Engineer: A phenylalanine sits on a helix of our target, the FAD assembly factor SdhE from Alphaproteobacteria, just beyond a run of acidic residues. A nanobody binds there in the starting model.

Target: MTEEEKMRWFLLRASTVVGERVQHFDDILEDKFFIALESLFFQKEDPLDTKDEEFEDIFRFVTEKLDPEA

Starting nanobody: QVQLVESGGGLVQAGDSLRLACAASGLTNSIRVMGWFRQAPGKEREYIARIKTSDGTTYYADSVKGRYTISRDNAKNTAYLQMNSLKPEDTANYYCAASNFFRGSDSEWLYYYWGQGTQVTVSS

Computed backbone of the complex, before any changes:
Amino acid sequence: MTEEEKMRWFLLRASTVVGERVQHFDDILEDKFFIALESLFFQKEDPLDTKDEEFEDIFRFVTEKLDPEA
Amino acid sequence: QVQLVESGGGLVQAGDSLRLACAASGLTNSIRVMGWFRQAPGKEREYIARIKTSDGTTYYADSVKGRYTISRDNAKNTAYLQMNSLKPEDTANYYCAASNFFRGSDSEWLYYYWGQGTQVTVSS
């Protein structure tokens, strides 16, 4: 698989783990989630071996660390 | 697993209107965007329009120039494409698609789910 194909599948897995909760994202939260997922992808030796719990941790990180105003 | 089924295609005359429907079923709760693409014979598939599932905001490709309207019925998990003032150049196979991400959804890259297409033929 190309890196682009791996990223596409990685993102699908992430959204599948989070499930219906993605429907409540605004554009800012989706962008933060996407950026955090990209960071995890490039940190992993094999991104296709990422566990469901790691995707849940990313989701928790972006939703619990929200700061709507500086 | 999401299934998309298009309907409403057919043969019409130039100047006519046509309304396409796309019914989504299965695990639809993670869908953030539904979109329409079309492919004319011998051409690459092109983005037409998309709608955000969370708030109903709509977006259009420049090529349809206000002749098309996308809408969605949340209760039915169904998106619609209203096509007005049809021209022979609108003849194509029309595809419904859906993605879990709104980001970059004016291109095919993250559209994971696709219908089989519905043919629209516009005669002069």

Analyst: That is target F34, with numbering sequential along each chain rather than by an antibody scheme. Every structure and change in binding here is predicted, not measured.

Engineer: The first trial is F101P. Nanobody F101, in CDR3, rests against target L11, S15, E30 and F34. Tighter or looser?

Analyst: Far looser, by prediction, with no reliable pose. Proline probably cannot fill the ring's space, and it constrains the backbone.

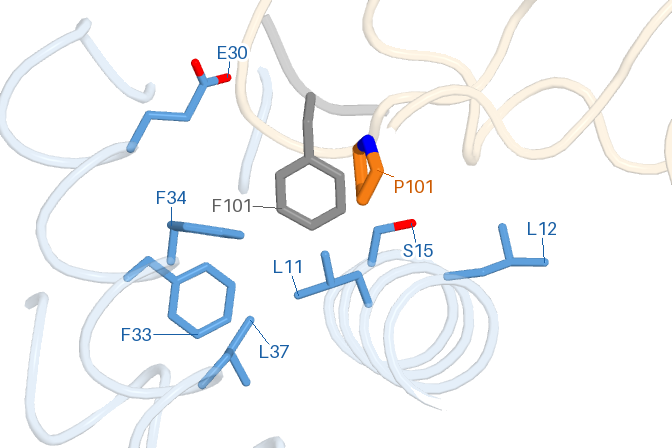
F101P near target L11, S15, E30 and F34, with the old side chain gray, the new one orange and target residues blue. Each close-up shows one of several predicted models, with close polar atoms joined by dashes; the description keeps to bonds found in a majority of the models.

Engineer: CDR2's S54 has no steady target contact. What is the impact of S54M?

Analyst: Predicted binding is about unchanged, so serine stays. Methionine reaches target H24 and F25, and nanobody R32 gains a hydrogen bond to target V22's backbone, without evident benefit.

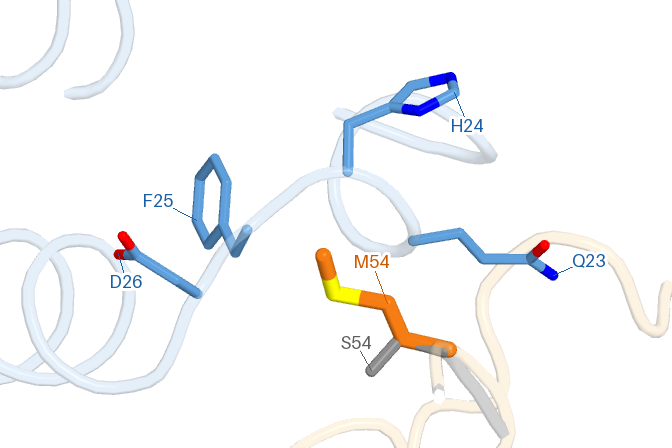
S54M near target H24 and F25.

Engineer: CDR2's K52 forms a salt bridge with target D27. With K52Y, does the nanobody hold on differently?

Analyst: Yes, it is predicted to lose much of its hold, and no dependable pose emerges. Tyrosine lacks the positive charge that likely suits this acidic patch.

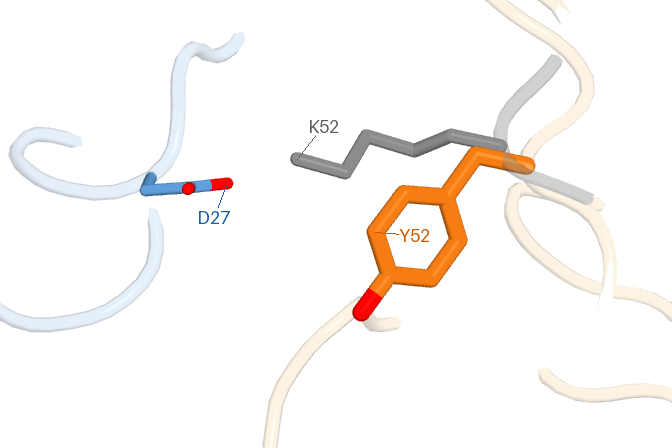
K52Y near target D27.

Engineer: CDR1's I31 makes no lasting target contact. Does I31L weaken the interaction?

Analyst: No, the modelled interaction tightens, making this the best design so far. Leucine makes no steady contact either, and nanobody N100 loses its hydrogen bond to target S15, so contacts don't explain the gain. Leucine may suit the loop's shape better.

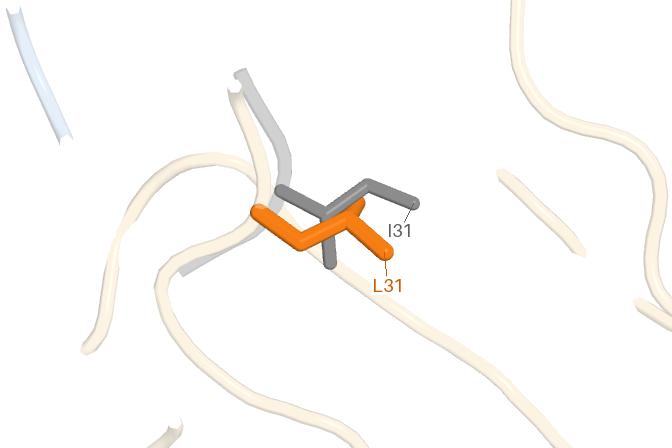
I31L, with no target residue close enough to draw.

Engineer: We carry L31 forward. CDR3's W109 lies against target M7, R8 and F34, with a backbone hydrogen bond to R8. Would W109Y hurt the grip?

Analyst: Yes, predicted binding weakens sharply. Tyrosine packs against and hydrogen-bonds to target E4 and R8, but leaves M7 and F34. Nanobody L110 shifts from target L11 to F34, and nanobody Y112 loses both hydrogen bonds. The smaller ring seems to seat the loop differently.

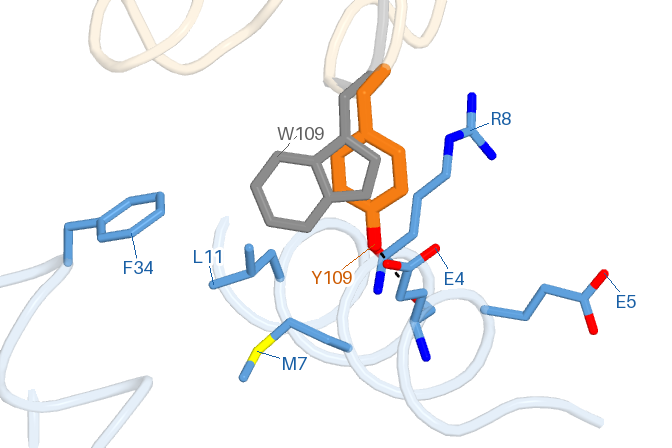
W109Y near target E4, M7, R8 and F34.

Engineer: Back to F101, against target L11, S15, E30 and F34. Is F101V bad news?

Analyst: Very bad news for predicted binding, with no trustworthy pose. Valine is hydrophobic but short, so, as with proline, the ring's reach is probably missed.

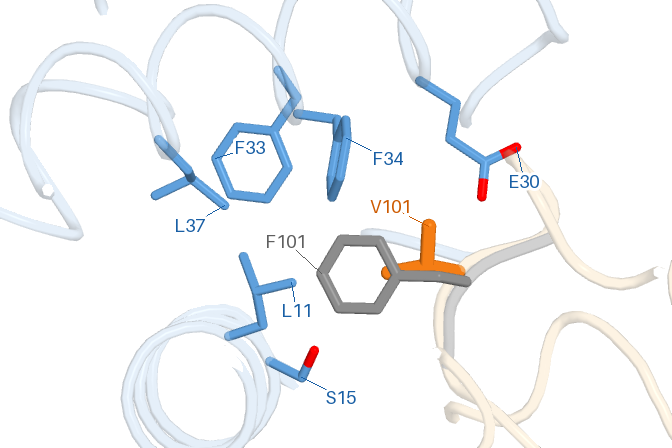
F101V near target L11, S15, E30 and F34.

Engineer: CDR3's N100 touches target S15. Is N100W tighter or looser?

Analyst: Much looser in the prediction, and the complex cannot be placed with confidence. Tryptophan may be too bulky this close to the helix.

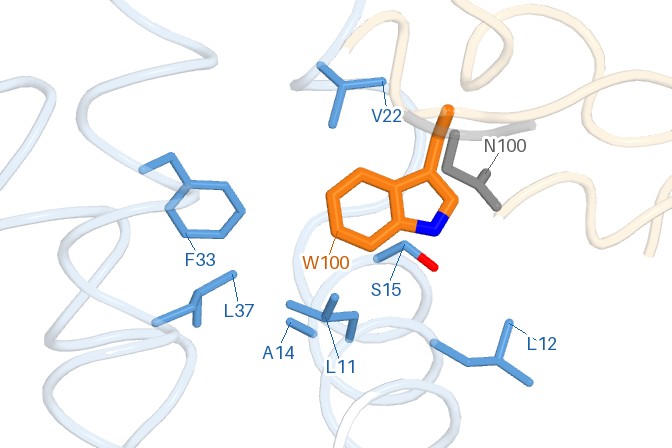
N100W near target L12, S15 and V22.

Engineer: W109 contacts target M7, R8 and F34. What does W109E do to binding strength?

Analyst: Computed strength falls steeply. Only the backbone hydrogen bond to R8 survives. Together with tyrosine, this suggests the spot needs tryptophan's broad, largely nonpolar surface.

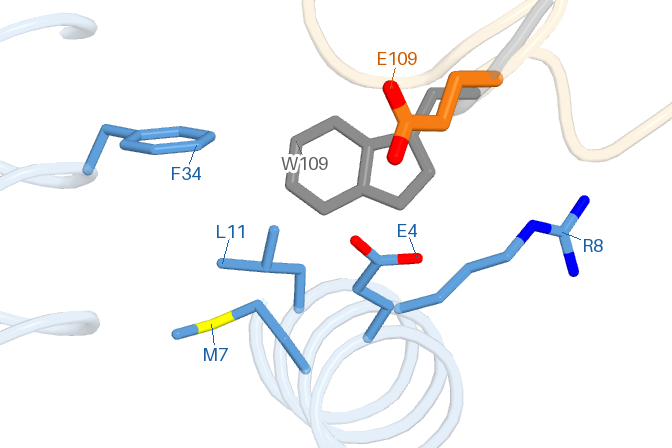
W109E near target M7, R8 and F34.

Engineer: CDR1's N29 now leans on target E20 and Q23. Does N29L change the hold?

Analyst: Yes, it is predicted to hold better, and becomes the best design so far. Leucine touches the same two residues, perhaps fitting the nonpolar stems of their side chains better than an amide does.

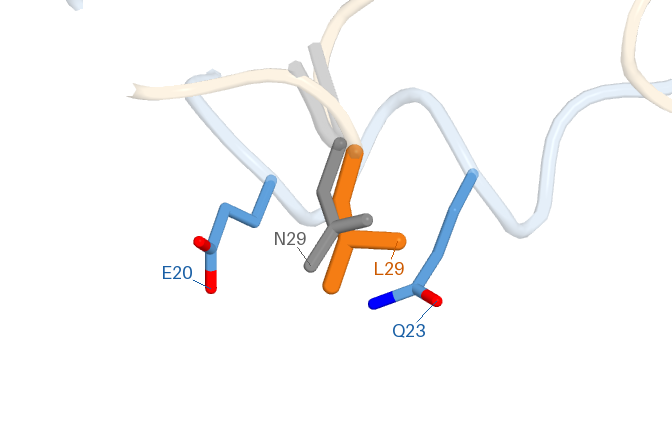
N29L near target E20 and Q23.

Engineer: We now carry L29 and L31. CDR3's Y112 packs against target R8 and L12 and hydrogen-bonds to both backbones. Does Y112W weaken the interaction?

Analyst: Yes, greatly, as modelled. Tryptophan touches target L11 and L12 but loses R8 and both hydrogen bonds. Nanobody F101 trades target S15 for F33, and nanobody W109 leaves target F34. The larger ring may fit poorly.

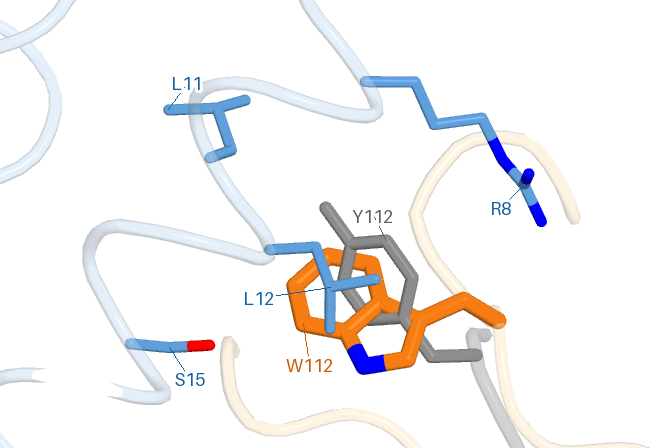
Y112W near target R8, L11 and L12.

Engineer: L29 sits against target E20 and Q23. Would L29F hurt the grip?

Analyst: Yes, the predicted grip is far weaker, although phenylalanine keeps both contacts and adds target G19. The contacts don't explain it; a rigid ring may be too large here.

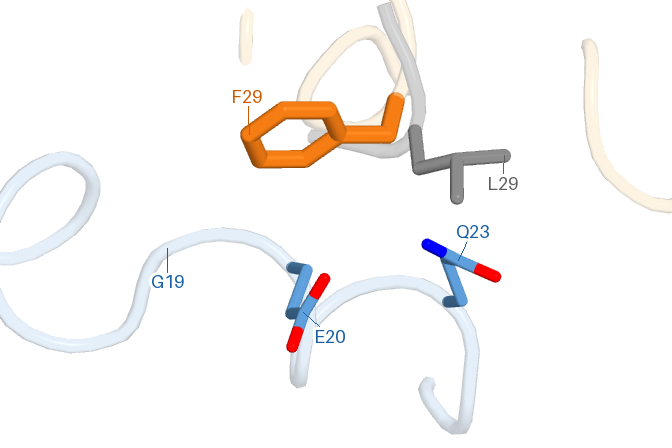
L29F near target G19, E20 and Q23.

Engineer: CDR3's Y111 meets the target only through a backbone hydrogen bond to R8. Is Y111I bad news?

Analyst: Yes, the predicted loss is large, though that bond persists. Nanobody W109 leaves target F34 and gains packing on R8 and L11, while nanobody F101 picks up target F33. Tyrosine may help shape the loop.

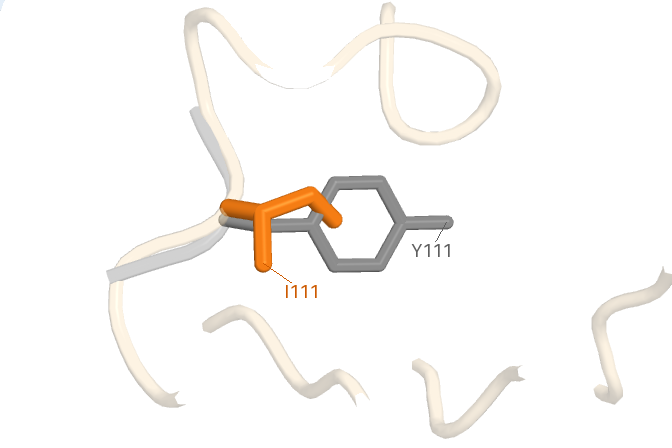
Y111I, with no target residue close enough to draw.

Engineer: Y112 packs against and hydrogen-bonds to target R8 and L12. Is Y112F tighter or looser?

Analyst: Neither; predicted affinity roughly matches the best design so far, so tyrosine stays. Phenylalanine loses the hydrogen bonds but packs against target R8, L11 and L12. Nanobody L29 and S30 gain contacts with target E20. As with tryptophan, nanobody F101 leaves target S15 and W109 leaves F34, so those losses alone cannot explain tryptophan's result. Ring size seems more important than the hydroxyl.

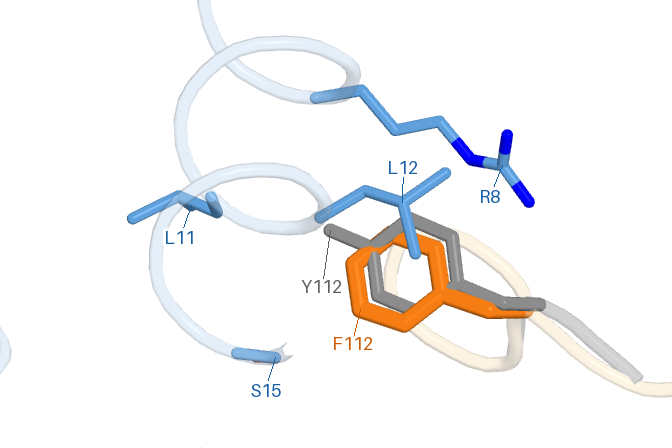
Y112F near target R8, L11 and L12.

Engineer: CDR3's F102 makes a backbone hydrogen bond to target E30. What is the impact of F102Y?

Analyst: Computed binding is essentially unaffected, and phenylalanine stays. The bond remains, and the added hydroxyl finds no target partner.

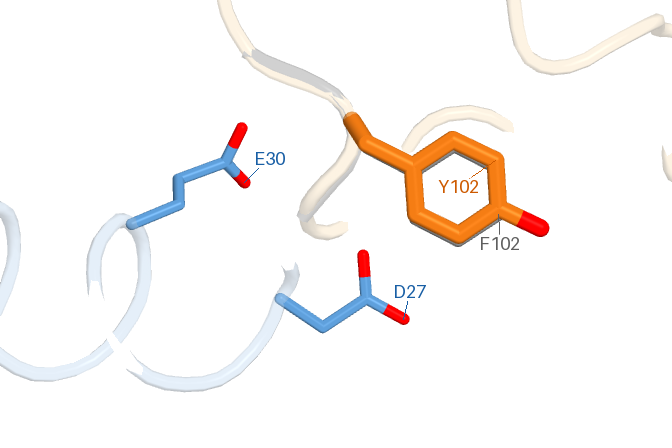
F102Y near target D27 and E30.

Engineer: Y112 still rests on target R8 and L12. Does Y112T change the hold?

Analyst: Yes, the predicted hold is far poorer, with no credible pose. Threonine offers a hydroxyl but no ring, which again points to a six-membered ring as the useful feature.

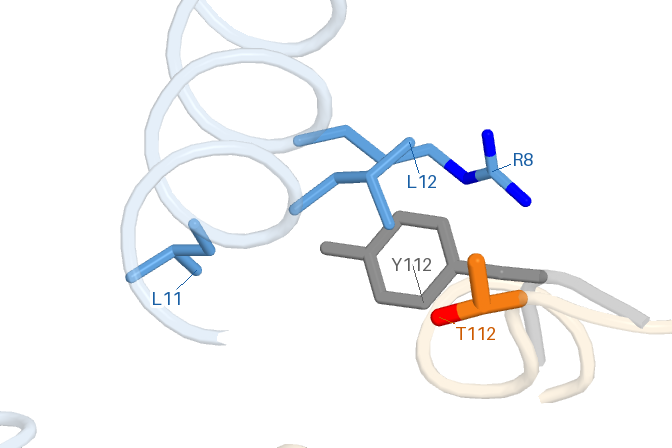
Y112T, laid onto the earlier design's pose, near target R8, L11 and L12.

Engineer: K52 pairs with target D27. Does K52R weaken the interaction?

Analyst: Yes, predicted binding weakens, though less than with tyrosine. Arginine keeps the salt bridge, so contacts don't account for the drop. Charge probably helps, with lysine's slimmer tip fitting better.

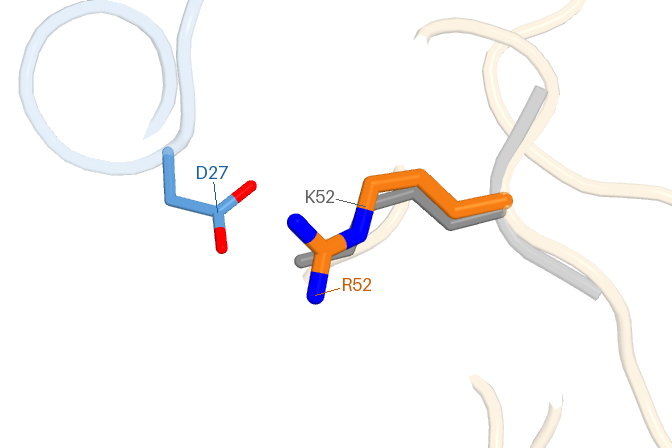
K52R near target D27.

Engineer: Y111 has its backbone hydrogen bond to target R8. Would Y111N hurt the grip?

Analyst: Yes, severely in the prediction, which yields no reliable pose. Both replacements remove the ring, consistent with it supporting CDR3.

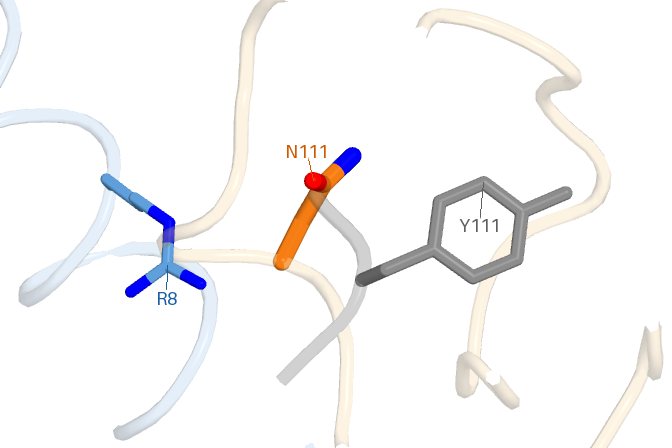
Y111N, laid onto the earlier design's pose, near target R8.

Engineer: Which design is best overall?

Analyst: The one carrying N29L and I31L, both in CDR1. It is predicted to bind better than the start, with a confidently modelled interface.

Final nanobody: QVQLVESGGGLVQAGDSLRLACAASGLTLSLRVMGWFRQAPGKEREYIARIKTSDGTTYYADSVKGRYTISRDNAKNTAYLQMNSLKPEDTANYYCAASNFFRGSDSEWLYYYWGQGTQVTVSS

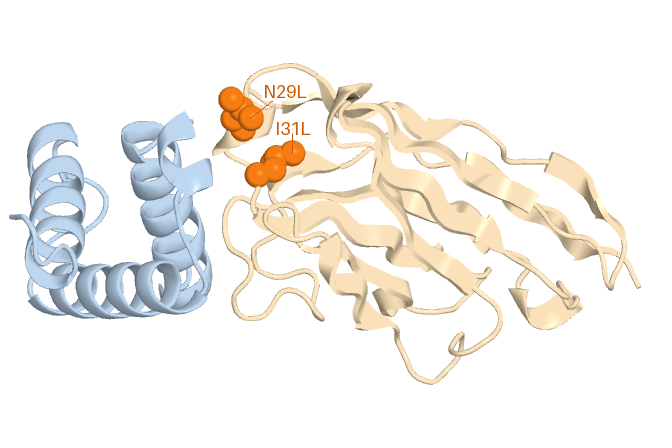
The final complex, with the target pale blue, the nanobody pale orange and the changed side chains as orange spheres.

Engineer: What does this target want from a binder?

Analyst: The predictions favor aromatic CDR3 side chains against its helices: phenylalanine at 101 on target L11 and F34, tryptophan at 109 on target M7 and F34, and tyrosine or phenylalanine at 112 on target R8 and L12. Tyrosine at 111 seems to support that loop.

The acidic patch is met by positive charge. Lysine is favored at 52 for target D27. Nanobody R32 pairs with target D27 and E30, and nanobody R103 with target D31, though neither arginine is tested. In CDR1, leucine is favored at 29 and 31, while 54 and 102 tolerate the mutations tried.

The predictions argue against removing the rings at 101, 111 or 112, shrinking 109, replacing lysine at 52, or placing oversized rings at 29, 100 or 112. Extra contacts alone do not promise better predicted binding.